Mutating a minibinder against an AraC effector-binding domain

An arginine on one of the target's loops stood out in the site, forming salt bridges with acidic residues from two different helices of the starting binder. The target was an AraC effector-binding domain-containing protein from Paenibacillaceae, and the binder was a 77-residue minibinder with three helices. All structures and outcomes here were model predictions, untested by experiment.

Target sequence: MVEVRIEKKTAFKIVGRKTWVGQDNESFGQFWEECKNEGLLDVFESIRKNSPDTVTKSNAIGVSCVENDPSKRDFYFYVATECDCCPEGFDLEEYTVPASEWAIFQNYGEIPNALIEAELYAFKEWLPNSPYIHANVPEIEAYPPSKKSEKGFSCEFWLPIKEKK

Starting binder: MAELPDFANATDKEAYEFFREFLKESSGREDPSWDELDPEEQEREGAISSRAYRKLLAPPSEEVIDFIYGDEDEDDQ

Co-folded model of the target and the binder:
């Protein structure tokens, strides 16, 4: 069952790799695999061990850069971890997620299905019946600590929100 | 739960109708059919559905999932 909470967060920095996702090109899952195969996830693990405090409570996050037009079908997608700057000796992309209020949709299940259920609930049920609109900040998929359980894995869809005018 | 389309890429209508059935089965939602949507709604709903569908096409491997959630046991290396 999808649960919702609203939280304000300050801006935070990420490092990682980005790709252009669109109707004709690479899928989200394939990009995660490429990042793994390039050793990026080992770099993230090192960063998390040395700097465990994070806004998202996640080893890695997906960030969908729809901030110019939240109805966009094609956008940059980051596989990233929270860090103030690219570590020495690496050529990683840096990005600053703006300060925002967030509606955070938590679900459990198989990945990516549980995340997709949260995303669909956010856009089709929750947001239209709320006093909010999309804040033109990137959307985040977060993966707070979880072991596989009878309910599956915990995941969160972070929808940036602002009040309607 | 409805079966995924056979296509590598679904059209907006196909993705919308897939998730319309998925949500009806999972939560009892009664959403309008694609053809009942006006063009502005088709654009919005199509974008939502097609983005969600692309996340289903190539799910991440168990190794990626294990990393995302963190294997606290360093001896697994």
């Amino acid at each position: 069952m999808v649960e919702v909470r609203i939280e304000k967060k300050t801006a935070f920095k990420i490092v990682g790799r980005k790709t252009w996702v669109g109707q004709d090109n690479e899928s989200f899952g394939q990009f995660w695999e490429e990042c793994k195969n390039e050793g990026l996830l080992d770099v993230f693990e090192s960063i998390r061990k040395n700097s465990p405090d994070t806004v998202t409570k996640s080893n890695a996050i997906g960030v969908s850069c729809v901030e110019n037009d939240p109805s966009k079908r094609d956008f940059y997608f980051y596989v990233a971890t929270e860090c103030d700057c690219c570590p020495e000796g690496f050529d990683l992309e840096e990005y600053t997620v703006p300060a925002s209020e967030w509606a955070i949709f938590q679900n459990y299940g198989e990945i990516p299905n549980a995340l997709i259920e949260a995303e669909l609930y956010a856009f089709k049920e929750w947001l239209p019946n709320s006093p909010y609109i999309h804040a033109n900040v990137p959307e985040i998929e977060a993966y707070p600590p979880s072991k596989k359980s009878e309910k599956g894995f915990s995941c969160e869809f972070w929808l940036p929100i602002k009040e309607k005018k | 739960m409805a079966e995924l389309p056979d296509f590598a890429n679904a059209t907006d209508k196909e993705a919308y109708e897939f998730f319309r059935e998925f949500l009806k089965e999972s939560s009892g939602r009664e959403d309008p059919s694609w053809d009942e949507l006006d063009p502005e709604e088709q654009e919005r709903e199509g974008a939502i559905s097609s983005r969600a569908y692309r996340k289903l096409l190539a799910p991440p491997s168990e190794e990626v999932i294990d990393f995302i959630y963190g294997d606290e046991d360093e001896d697994d290396q």

That arginine was R73. Each step mutated the binder's best version so far, called the parent, which changed only when a variant outranked it.

Step 1 made L23Y in helix 1, where the leucine rested against target L120 and K124. With L23Y, the binder likely ranked below the parent in predicted affinity. The tyrosine kept L120 but lost K124, suggesting that leucine's shape fitted the pair better.

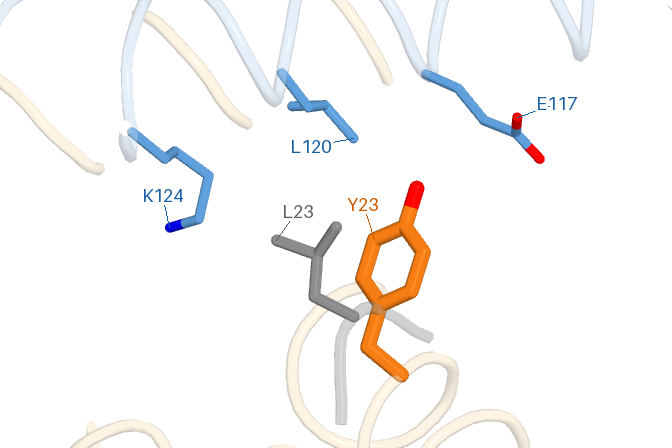
L23Y near target E117, L120 and K124, with the old side chain gray, the new one orange and target residues blue. The close-ups each come from a single predicted structure, whose polar contacts are dashed; the description keeps to bonds found in a majority of the models.

Step 2 combined S26R in helix 1 with A47L in helix 2. The serine had no lasting target contact, and the alanine touched target R73. Next to the parent, this variant was predicted to bind better. R26 formed a salt bridge with target E117, and L47 reached target S71 as well as R73. Either the charge pair or the larger nonpolar surface could have helped, and both were carried forward.

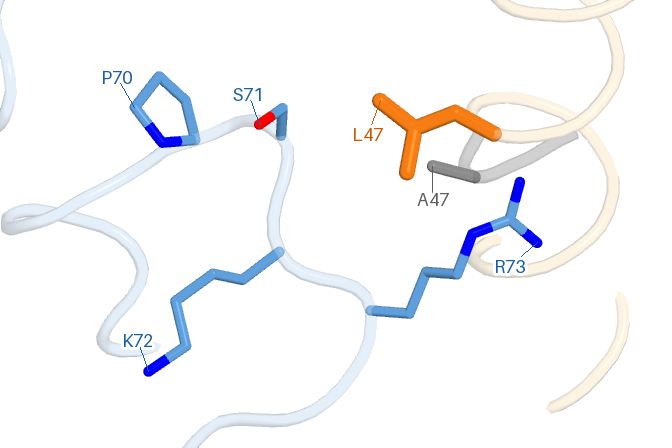
A47L beside target P70, S71, K72 and R73.

Step 3 made F22I in helix 1, replacing a ring that lay across target N113, I116, E117 and L120. Per the model, F22I probably lowered affinity. The isoleucine held none of those contacts, so this stretch of target helix apparently needed the ring's reach as well as its hydrophobicity.

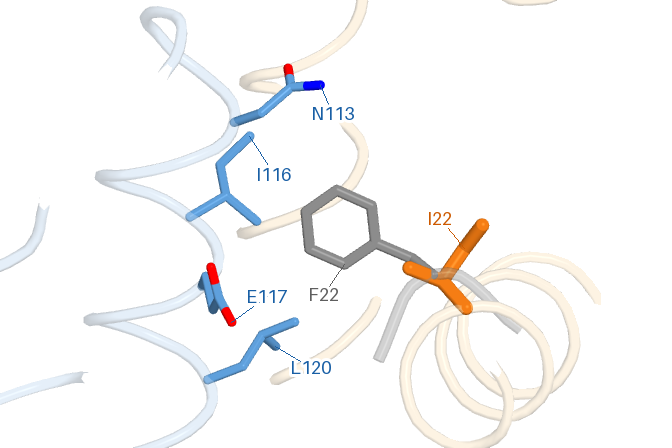
F22I beside target N113, I116, E117 and L120.

Step 4 combined R29T, R54H and I65A. Loop residue R29 paired with target E125 and lay against K124, R54 in helix 2 bonded to target D74 and the R73 backbone, and I65 in helix 3 touched target F153. The computed result was probably a loss in affinity. T29 and A65 lost hold of the target, and H54 touched only its F28. Any of these shortened side chains could have been responsible.

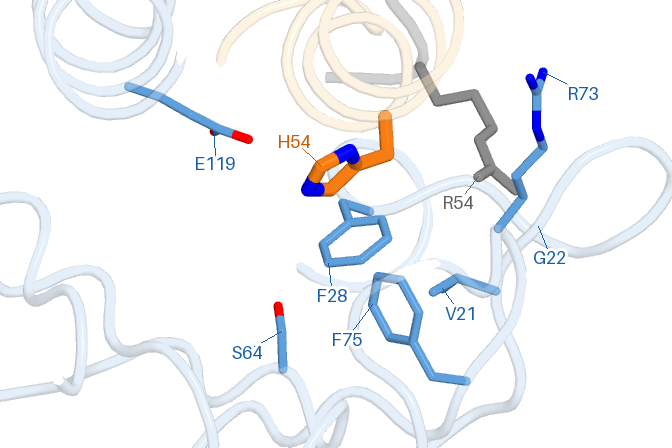
R54H among target F28, R73 and F75.

Step 5 made F19D in helix 1, where the ring covered target I116 and L120. With F19D, predicted affinity fell. The aspartate touched only L120, and its charge was presumably a poor match for this nonpolar patch.

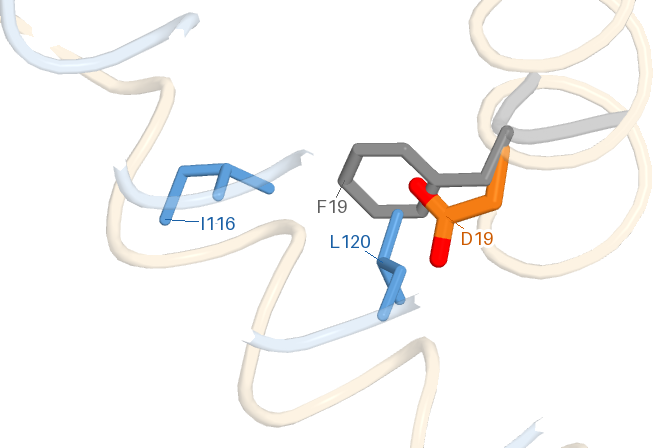
F19D beside target I116 and L120.

Step 6 combined F7Y, L23I and R26K. Loop residue F7 had no regular target contact, L23 touched target L120 and K124, and R26 paired with target E117. In the model, the variant seemed to bind less strongly than the parent. Y7 still made no contact and K26 kept the salt bridge, but I23 lost L120. Poorer packing there was one possible cause.

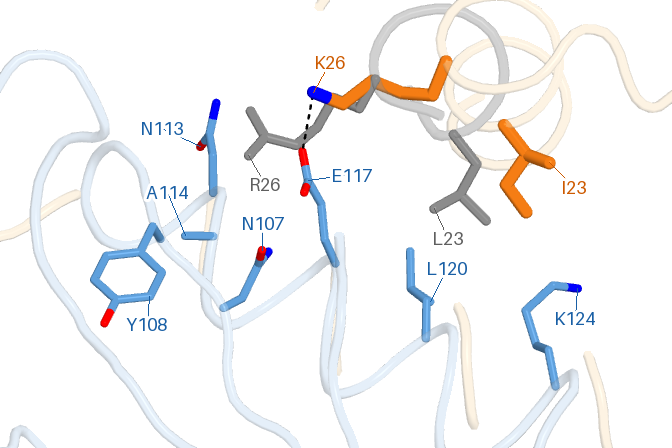
R26K and L23I near target N113, E117, L120 and K124.

Step 7 made F67K in helix 3. The phenylalanine lay against target L41, F44, E45 and N59, and its backbone hydrogen-bonded to N59. With F67K, the binder likely ranked above the parent in predicted affinity. The lysine kept only L41 from that set but added a salt bridge to target D42. Its hydrocarbon stem and positive tip probably suited a leucine flanked by acids, and it was carried forward.

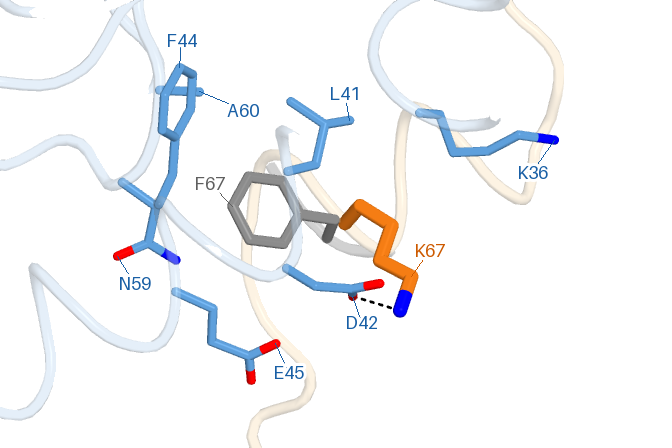
F67K among target L41, D42, F44, E45 and N59.

Step 8 paired L23I with S61N. L23 touched target L120 and K124, while loop residue S61 hydrogen-bonded to target E33 through both side chain and backbone. Next to the parent, the variant was predicted to bind worse. I23 kept both neighbours this time, but N61 only grazed E33. The lost hydrogen bonds were a plausible cause, though isoleucine's different branching could also have mattered.

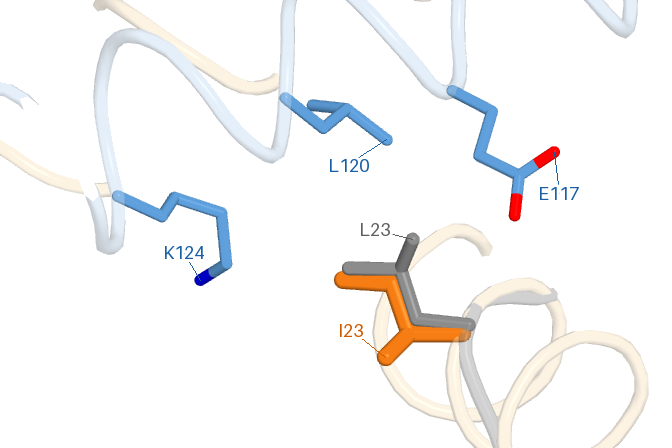
L23I near target E117, L120 and K124.

Step 9 combined F19R, L47Y and E72S. F19 covered target I116 and L120, L47 touched target S71 and R73, and loop residue E72 had no lasting contact. Per the model, the set probably lowered affinity sharply. R19 left I116 and brought a positive charge close to target K124, Y47 traded R73 for target P70, and S72 stayed free. Repulsion and lost packing may have compounded each other.

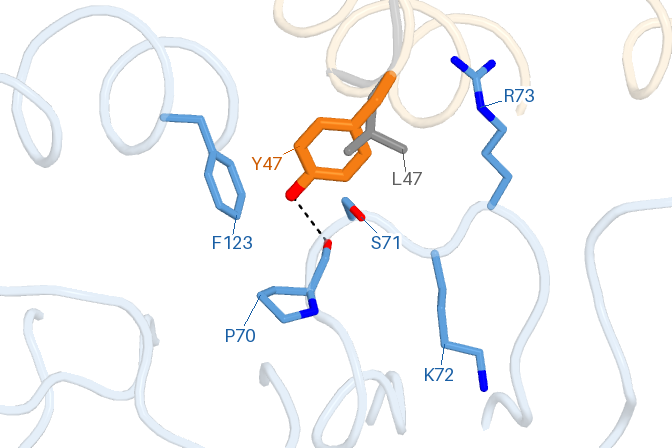
L47Y near target P70, S71 and R73.

Step 10 paired G46L with L47E in helix 2. The glycine brushed target R73, and the leucine touched S71 and R73. The prediction pointed to a probable loss in affinity. L46 found no partner, and E47 touched only S71, forming no salt bridge with R73. Binder D12 also lost its bridge to that arginine, so the pair may have disturbed the packing around it.

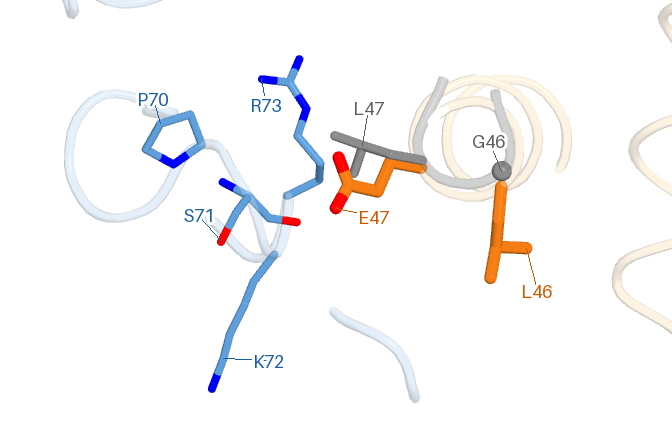
L47E and G46L beside target S71 and R73.

Step 11 combined R51S, P60V and E63F. R51 in helix 2 engaged target F75, E139 and the P70 backbone, loop residue P60 touched target G29, and E63 in helix 3 paired with target K36. With these mutations, predicted affinity fell steeply. S51 reached only target R73, V60 made glancing contacts, and F63 leaned on K36 with no charge to offer. The loss of these salt bridges and of the arginine's reach probably contributed.

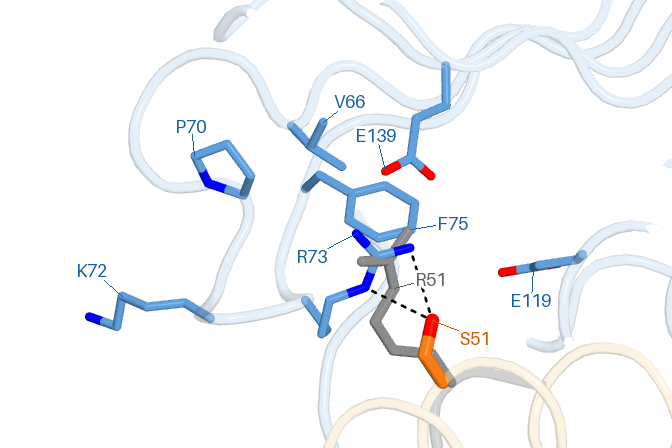
R51S among target P70, R73, F75 and E139.

Step 12 combined I48V in helix 2 with V64E and Y69N in helix 3. On the target, I48 touched F123 and K124, and V64 touched W32, E33 and K36. Y69 lay against target Y143, S146, F153 and S154, hydrogen-bonding to the S154 backbone. The variant seemed, as modelled, to bind less strongly than the parent. V48 lost K124, E64 kept its neighbours and gained a hydrogen bond to the E33 backbone, and N69 only skimmed the surface. The missing aromatic ring was a likely contributor.

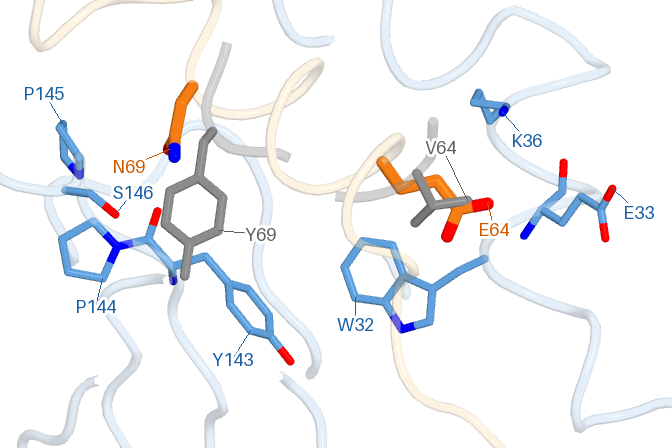
Y69N and V64E near target W32, E33, K36, Y143 and S146.

Step 13 paired F22N with A58S. F22 spanned target N113, I116, E117 and L120, and A58 in helix 2 touched target Q30. With both mutations, the binder likely ranked below the parent in predicted affinity. S58 gained hydrogen bonds to the target backbone at E26, F28 and G29, but N22 lost contact, just as isoleucine had. The new bonds apparently could not make up for the ring.

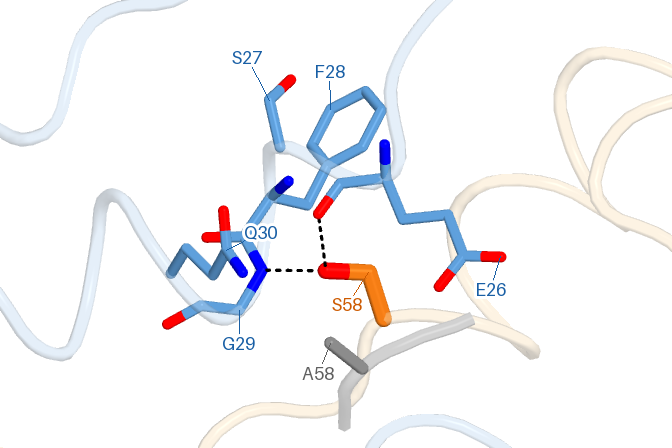
A58S beside target E26, F28, G29 and Q30.

Step 14 combined Y16E, E45L and S61D. Y16 in helix 1 brushed target K124, binder E45 in helix 2 formed a salt bridge with it, and S61 hydrogen-bonded to target E33. Next to the parent, the variant was predicted to bind worse. E16 took over the bridge to K124, and L45 lay against that lysine. D61 paired with target K36 but put a negative charge beside E33, perhaps costing more than it gained.

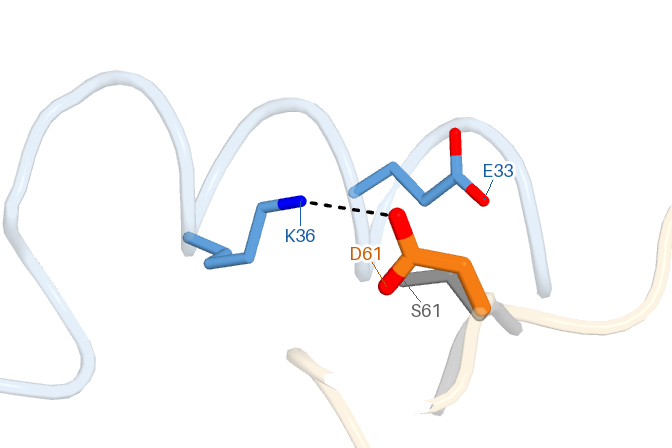
S61D beside target E33 and K36.

Step 15 combined G46P, L47F and A52P, all in helix 2. G46 grazed target R73, L47 touched target S71 and R73, and A52 touched target L120. Per the model, the set probably lowered affinity by a wide margin. The contacts survived and P52 added target I116, so they did not explain the drop. Proline lacks the backbone NH that holds a helix together, and two of them may have strained this one.

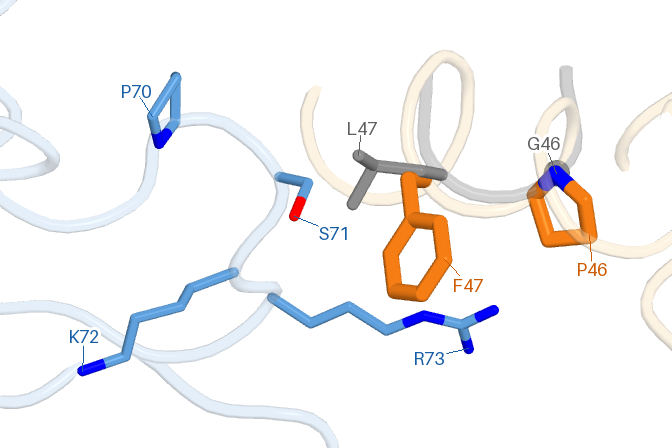
L47F and G46P beside target S71 and R73.

Step 16 combined F22I, I65L and Y69H. F22 covered the target helix around I116, I65 touched target I111 and F153, and Y69 engaged target Y143, S146, F153 and S154. The computed result was probably a large loss in affinity. I22 again lost contact, L65 kept its partners, and H69 held Y143 and F153 but lost S146 and the S154 hydrogen bond. Weakening two separate aromatic anchors could explain the size of the drop.

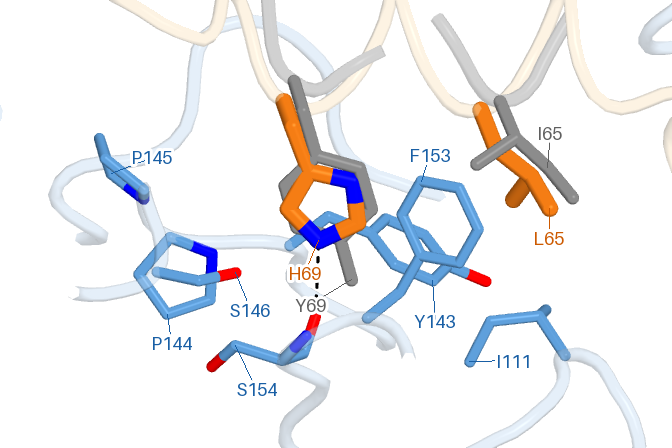
Y69H and I65L among target I111, Y143, F153 and S154.

Step 17 combined R44Y, P59A and E74S. R44 in helix 2 and loop residue E74 had no lasting target contact, and loop residue P59 touched target P112. With these mutations, predicted affinity rose. Y44 hydrogen-bonded to the backbone of target F123, A59 kept P112, and S74 stayed free. Binder E43 also regained a salt bridge to target R73. The new bonds may have helped, but no mutation was isolated, and all three were kept.

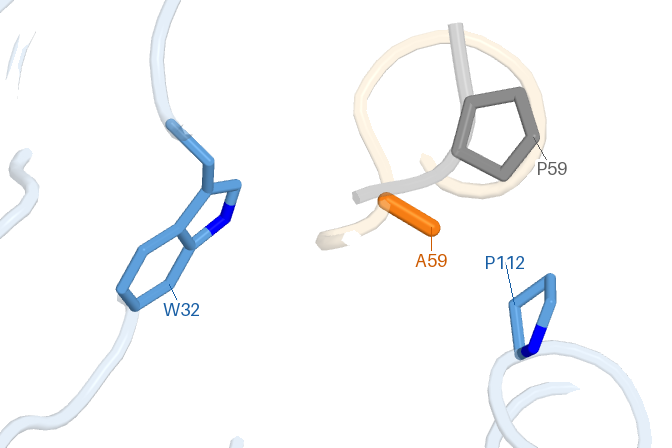
P59A near target W32 and P112, with the old binder laid onto the new pose.

That variant, carrying S26R, R44Y, A47L, P59A, F67K and E74S, was the best overall. Its interface was modelled with confidence, and it was predicted to bind far better than the starting design.

Final binder: MAELPDFANATDKEAYEFFREFLKERSGREDPSWDELDPEEQEYEGLISSRAYRKLLAAPSEEVIDKIYGDEDSDDQ

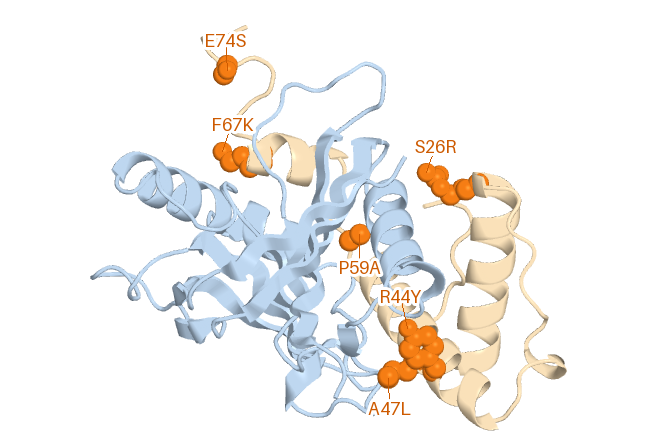
The whole final complex, with the target pale blue, the binder pale orange and side chains that differ from the start as orange spheres.

The predictions favored binder F19, F22 and L23 against the target's I116 and L120 patch, and a lysine at binder position 67 beside target L41 and D42. Each of these preferences was supported by a single mutation.

Less directly, since these positions changed only in groups, the predictions favored arginine at 26 facing target E117, leucine at 47 against target R73, and tyrosine at 44 reaching the target's F123 backbone. They also favored keeping the long binder arginines R51 and R54 near the R73 loop, a small hydrogen-bonding S61 near target E33, and Y69 against target Y143, F153 and S154. Changes to avoid, by the same predictions, were smaller or charged replacements for the helix 1 phenylalanines, like charges beside target K124 or E33, and prolines within helix 2.